User: The target is a glycoside hydrolase family 108 protein from Alphaproteobacteria.

Target sequence: MTQSGNDRGDLFSDALAITLPHEGGFVNHPDDPGGATNMGITRATLAAWRGGPVSVADMRALTEAEAAAIYRARYWSAVHGDALPAGVGAVVFDFGVNAGTGRAIRLLQATVGAVADGIIGPKTLAAVRALPPGTVIEEFSWGRLEHYCSLGIFRSFGRGWVRRTTQVRKAGLALTAGSRAGA

Starting binder: MRRRRRRSRRLRRIYRRYRRRYRRIVRRLLRRGRPSPDPDDPEEYRELIEEAYEFFADSLLYRFELLRRGR

Predicted starting complex, target first:
């Protein structure tokens, strides 16, 4: 039975729709050593992606399609998002974008009781699949908040981190509850 | 077959665990400092505490529902 509507079999597209709004649009702070960013993509990242130097104008002109390609190649693939259950991949991906994919992987491993070595292999995937996806999302989101609480700068950024984690958790759970229409 | 007594003990363990986690987060959110929350903006302060509590309450209720379904 075919799913009704636009049933995206692309887990990455669902995850990016959750994460990208948090990254904002074009920003160029003259006092920021990192320079211009757009959709969370830095000038250095775009330069590496394109294989050459990029201008501020190039940063301003960055499309969502190119940003998505970068996010898929550099973040989604690193957390093995296609192999993770719907919703779980989204929350791991969002934390990976925010705090580094290695940290996101180790938190997932700790969450599911796998060895927290930062390498997603068959044992990690089996441990993830042994738990309900909603349980994984809940425990991962708690661990994410606890990570932020451990940082000295939590007093400065904690409100934003709590809000983002809350919103991402809710969206991730919705992806696990997303059932086939009419199936 | 799970007994009512075992399910009640498991729920209490989850509650105590989540309450401990929530208290840690709130303590860090309420620590004094210039950046946030702004002590001169009590509405922002209230919103932050409410948001953290909502996370805790929703998370606990979700896990309780999973236990009811045998998860």
């Amino acid at each position: 039975m075919t799913q009704s509507g636009n049933d995206r079999g692309d887990l990455f597209s669902d995850a990016l729709a959750i994460t990208l709004p948090h990254e904002g649009g074009f920003v160029n702070h003259p006092d920021d050593p990192g320079g211009a960013t757009n959709m969370g993509i830095t000038r250095a990242t775009l330069a590496a992606w394109r294989g050459g130097p990029v201008s501020v104008a190039d940063m301003r002109a960055l499309t969502e399609a190119e940003a998505a390609a970068i996010y898929r190649a550099r973040y989604w693939s690193a957390v093995h998002g296609d192999a993770l259950p719907a919703g779980v991949g989204a929350v791991v991906f969002d934390f990976g974008v925010n705090a580094g994919t290695g940290r996101a992987i180790r938190l997932l491993q700790a969450t599911v009781g796998a060895v927290a070595d930062g390498i997603i292999g068959p044992k990690t995937l089996a441990a993830v699949r042994a738990l309900p996806p909603g349980t994984v999302i809940e425990e991962f989101s708690w661990g994410r908040l606890e990570h932020y609480c451990s940082l000295g700068i939590f007093r400065s950024f904690g409100r934003g981190w709590v809000r983002r984690t809350t919103q991402v958790r809710k969206a991730g759970l919705a992806l696990t509850a997303g059932s086939r229409a009419g199936a | 077959m799970r007994r009512r007594r075992r399910r009640s003990r498991r729920l209490r363990r989850i509650y105590r665990r989540y309450r401990r986690r929530y208290r840690r987060i709130v303590r860090r959110l309420l620590r004094r400092g210039r950046p946030s929350p702004d002590p001169d903006d009590p509405e922002e302060y209230r919103e932050l505490i409410e948001e953290a509590y909502e996370f805790f309450a929703d998370s606990l209720l979700y896990r309780f529902e999973l236990l009811r379904r045998g998860r």

Model: All structures and binding changes here are a computational model's predictions, not observations.

User: Step 1 swaps binder Y to F at position 18, R to H at 21, Y to F at 22 and R to F at 63. Would that be a gain or a loss?

Model: A predicted loss. In the starting binder, Y18 hydrogen-bonds to target E139, R21 forms salt bridges with E139 and E146, R63 pairs with E139, and Y22 lies against target W142. The variant has no reliable placement, plausibly because it removes a hydroxyl and positive charges that suit this acidic patch.

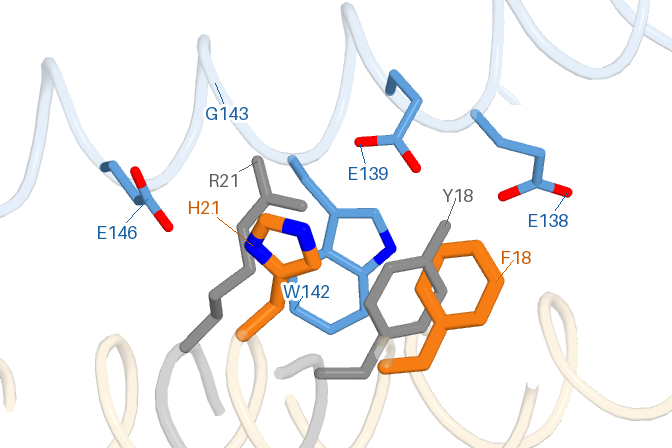
R to H at 21 and Y to F at 18 near target E139, W142 and E146, with old side chains gray, new ones orange and target residues blue. The close-ups each come from a single predicted structure, whose polar contacts are dashed; some don't hold up in repeat predictions, and the text doesn't count them.

User: Step 2 swaps R to K at 21, F to H at 56 and R to E at 63. Improvement or regression?

Model: A predicted regression, with no dependable pose. Lysine keeps the charge at 21, but E63 may repel target E139, and histidine is a more polar neighbour for target W142 than F56.

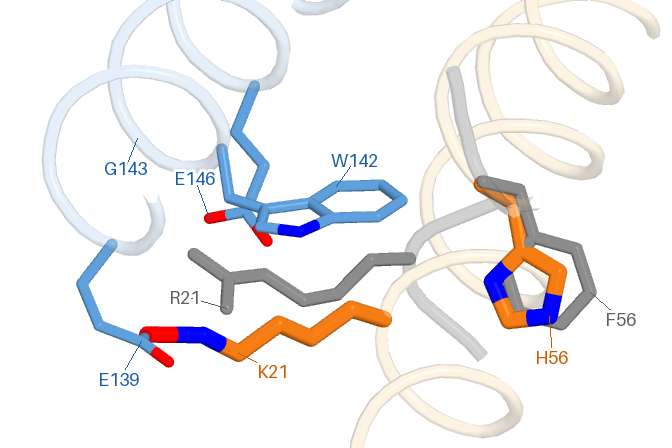
R to K at 21 and F to H at 56, with target E139, W142 and E146.

User: How does step 3 fare, with R to H at 21, F to H at 55, Y to H at 62 and R to F at 63?

Model: It is predicted to fare worse. Besides the arginines' salt bridges, it disturbs F55, nestled among target W142, L145, T166 and R169, and Y62, resting on G134, E138 and L173. The new placement is too uncertain to single out a cause.

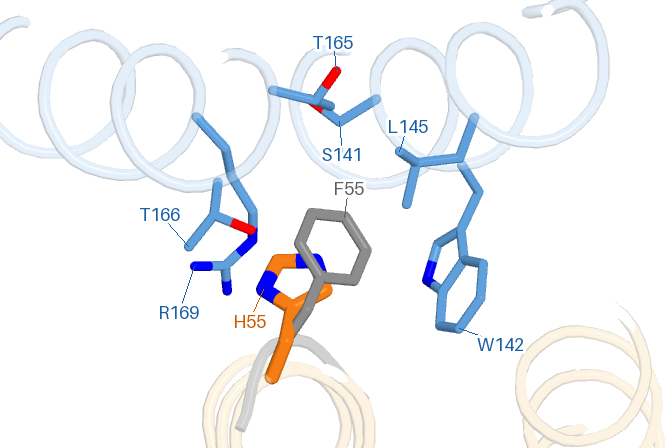
F to H at 55, with the variant laid onto the earlier pose near target W142, T166 and R169.

User: Does binding get worse or better in step 4, with R to K at 32, S to E at 36, E to L at 44 and E to D at 51?

Model: Most likely neither, the model says. Position 32 loses its backbone hydrogen bond to target R155, while E36 settles against that residue. L44 gives up the salt bridge to target R159, but D51 keeps the one to R163 and adds contact with V162. These changes may offset each other. The starting design remains the running best.

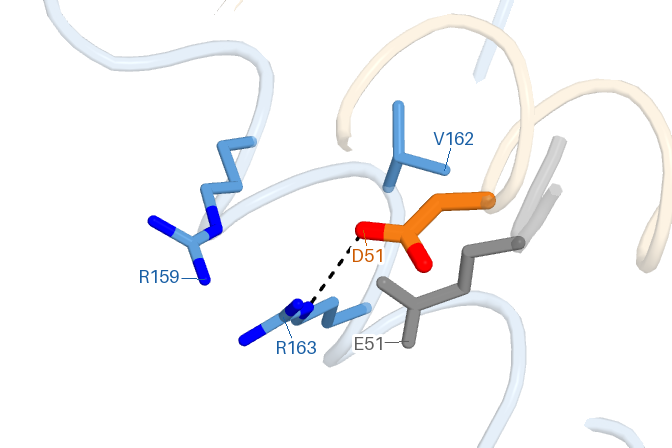
E to D at 51, with target R159, V162 and R163.

User: Categorise step 5: L to T at 29, L to I at 48, F to H at 55 and L to M at 66.

Model: Affinity-enhancing in the prediction, so it becomes the running best. Binder T29 trades contact with target F154 for a backbone hydrogen bond to R155. I48 extends from target R159 to F154, R155 and G158. H55 stays against W142, L145 and R169 and hydrogen-bonds to T166, so a polar ring seems to suit this partly polar site. M66 makes no lasting contact. No single swap can claim the gain.

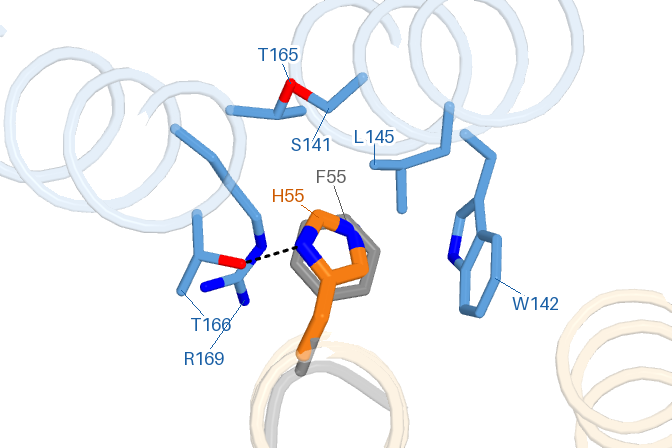
F to H at 55, with target W142, L145, T166 and R169.

User: Would you keep or drop step 6: R to Y at 24, L to Y at 30 and Y to V at 62?

Model: Drop it; predicted binding suffers badly, and the pose is uncertain. Binder R24 only grazes the target and L30 has no stable contact, whereas Y62 covers target G134, E138 and L173. Valine may be too short to replace that ring.

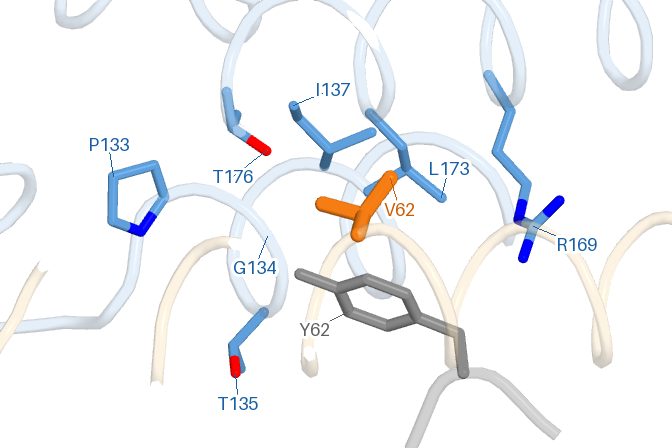
Y to V at 62, with the variant laid onto the earlier pose near target G134, T135 and L173.

User: Is step 7 a gain or a loss, with R to I at 28, E to S at 44 and R to Y at 63?

Model: A computed loss. The binder sits differently: I28 lacks the arginine's contact with target C149, S44 loses a faint touch on R155, and Y63 brushes F154 and R155 instead of pairing with E139. Losing those arginines may loosen the original arrangement.

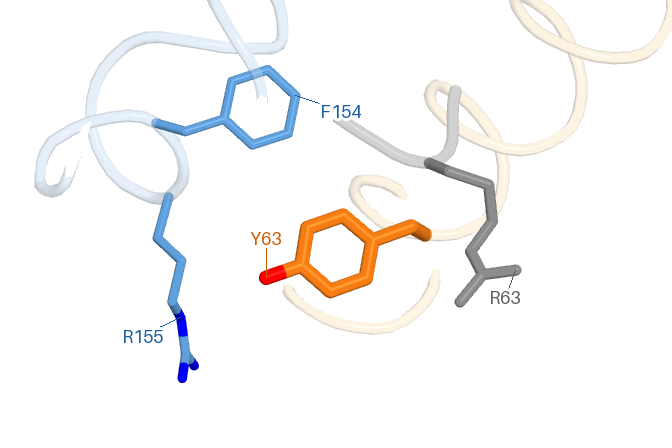
R to Y at 63, with the old binder laid onto the new pose near target F154 and R155.

User: Step 8 swaps D to G at 41, A to V at 52 and S to T at 59. Improvement or regression?

Model: A large predicted improvement, and the new running best. Binder V52 rests against target V162, which alanine hardly reaches. T59 keeps serine's hydrogen bonds to target E138 and W142 and fits more closely against E138. Position 41 stays off the interface. Slightly bigger side chains may fill gaps, although binder R63 loses its salt bridge.

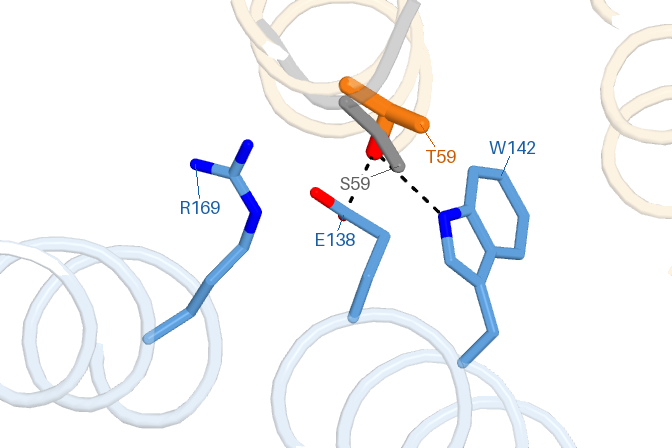
S to T at 59, with target E138, W142 and R169.

User: How does step 9 fare, with R to H at 21, Y to F at 22, R to Y at 32 and E to R at 65?

Model: Far worse, by prediction. Binder H21 still hydrogen-bonds to target E139 and E146, but the salt bridges are gone. Y32 leans on target G152, giving up arginine's hydrogen bonds to the backbone of C149 and S150. F22 stays on W142, and position 65 remains uninvolved. The weaker polar anchoring is a plausible cause.

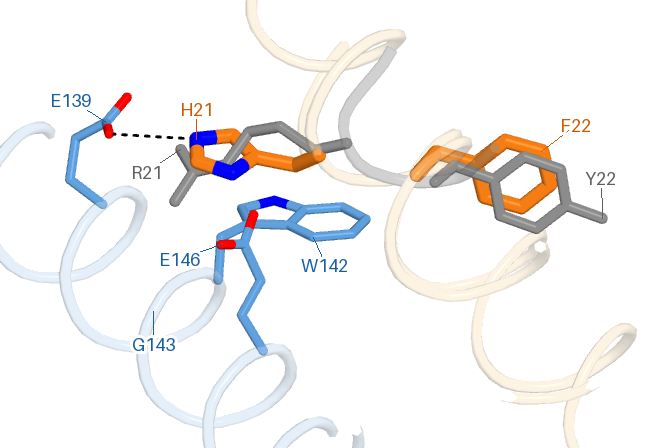
R to H at 21 and Y to F at 22, with target E139, W142 and E146.

User: Worse or better for step 10: R to H at 21, E to L at 44 and Y to H at 62?

Model: Much worse, the model expects. Binder L44 gains contact with target R159, but H21 no longer holds E139, E146 or W142, and H62 leaves G134 and L173. Histidine, shorter and mostly uncharged, seems a poor substitute for arginine here.

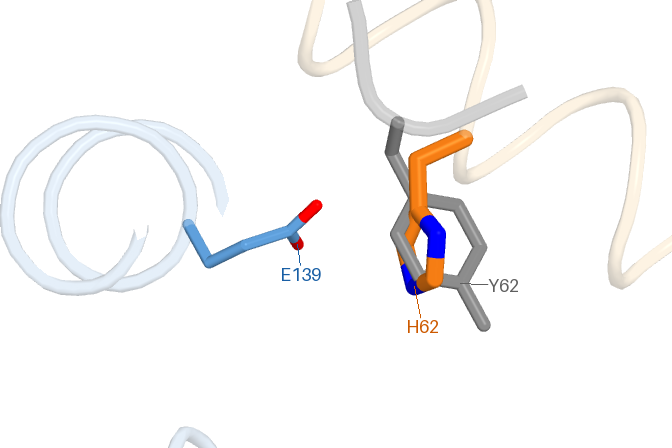
Y to H at 62, with the old binder laid onto the new pose near target E139.

User: Categorise step 11: R to H at 21, R to Q at 32 and E to I at 51.

Model: Strongly affinity-reducing, as computed, with no trustworthy pose. Both arginines have polar partners on the target, and isoleucine cannot reproduce binder E51's salt bridge to target R163. Losing these together probably costs too much.

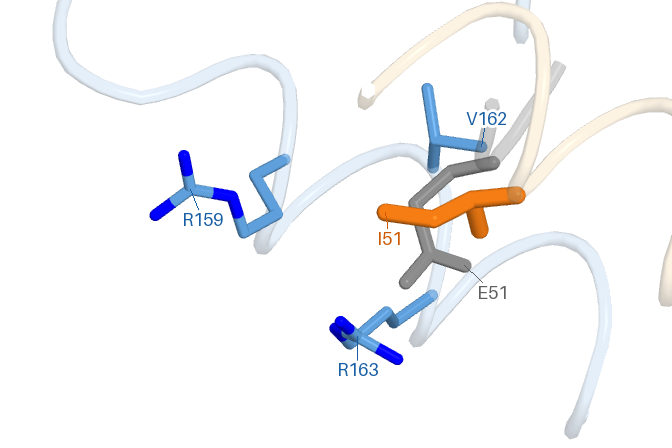
E to I at 51, with target R159, V162 and R163.

User: Keep or drop step 12: Y to F at 22, E to I at 51 and Y to H at 62?

Model: Drop it; modelled binding falls sharply and the placement is unresolved. Binder R21 is intact, so other positions matter too: perhaps the charge facing target R163, or the tyrosines against W142 and G134.

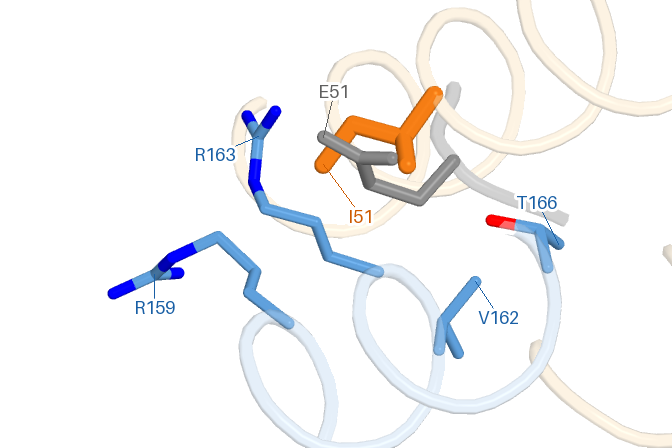
E to I at 51, with target R159, V162, R163 and T166.

User: Gain or loss for step 13: R to E at 21, R to E at 32, E to D at 44 and E to P at 51?

Model: A heavy predicted loss, without a credible pose. Binder E21 would face like charges on target E139 and E146, and E32 cannot donate arginine's hydrogen bonds. P51 removes a salt bridge and may distort the binder's second helix.

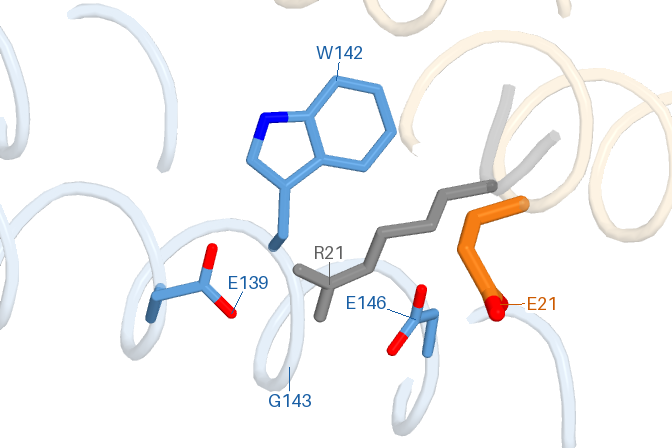
R to E at 21, with the variant laid onto the earlier pose near target E139, W142 and E146.

User: Step 14 swaps I to Q at 14, G to L at 33 and D to S at 38. Improvement or regression?

Model: A predicted improvement, carried forward as the running best. Binder L33, in the loop, lies against target F154, G158 and R159, where glycine has no steady contact. Positions 14 and 38 stay clear of the target. The pose shifts: binder Y22 now hydrogen-bonds to target E139 and V26 meets W142, while R17 and Y18 let go. The added hydrophobic contact may help, though it is not tested alone.

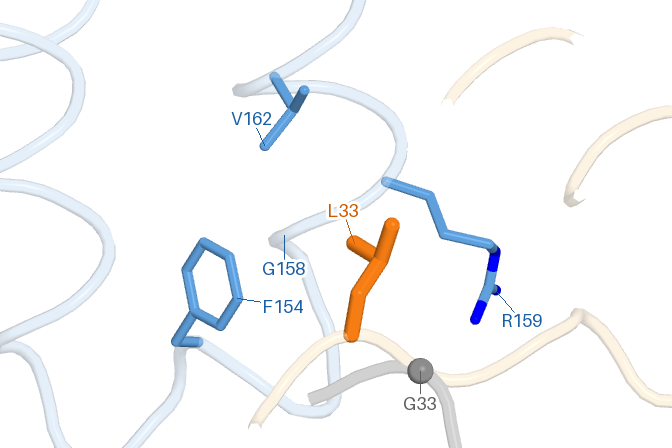
G to L at 33, with the old binder laid onto the new pose near target F154, G158 and R159.

User: How does step 15 fare, with R to H at 21, E to L at 44 and E to I at 51?

Model: Far worse, according to the model. Binder H21 only skims target E139, L44 skims R159, and I51 lies against R163 and T166. Each replaces a salt-bridging residue, and nonpolar contact apparently cannot compensate.

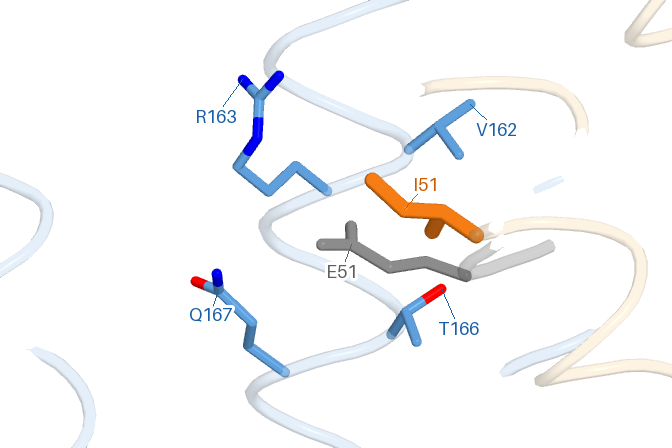
E to I at 51, with target V162, R163 and T166.

User: Which design is best overall, and what does this target want?

Model: The step 14 design, which carries the swaps from steps 5, 8 and 14. It is predicted to bind far better than the start, with a confidently modelled interface.

Final binder: MRRRRRRSRRLRRQYRRYRRRYRRIVRRTLRRLRPSPSPDGPEEYREIIEEVYEHFADTLLYRFEMLRRGR

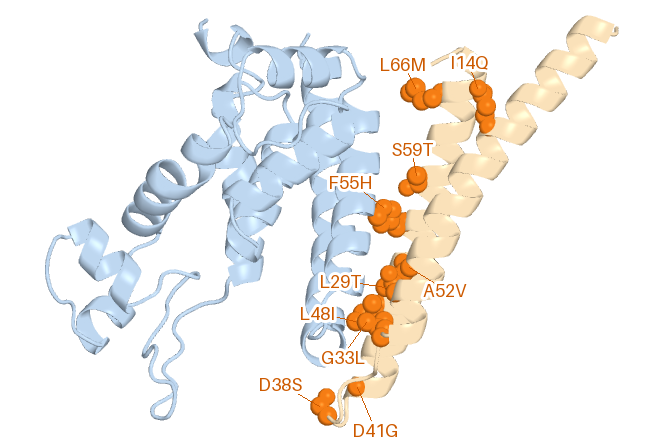
The final complex, with the target pale blue, the binder pale orange and side chains that differ from the start as orange spheres.

The predictions favor matching the target's charges: binder arginines at 21 and 63 facing E139, with R21 also reaching E146, and acids at 44, 47, 51 and 54 facing R159, R163 and K170. Between these patches, target W142 is surrounded by the binder's nonpolar I25, V26 and F56, along with Y22, H55 and T59, which add hydrogen bonds nearby.

At the edges, they favor tyrosine at 62 against target G134 and T135, a long hydrogen-bond donor at 32 for the backbone near C149, and aliphatic side chains at 33 and 48 beside R159.

They disfavor replacing R21 or R63, shrinking Y62, and removing the acid at 51. Swaps always come in groups, so each preference is an inference.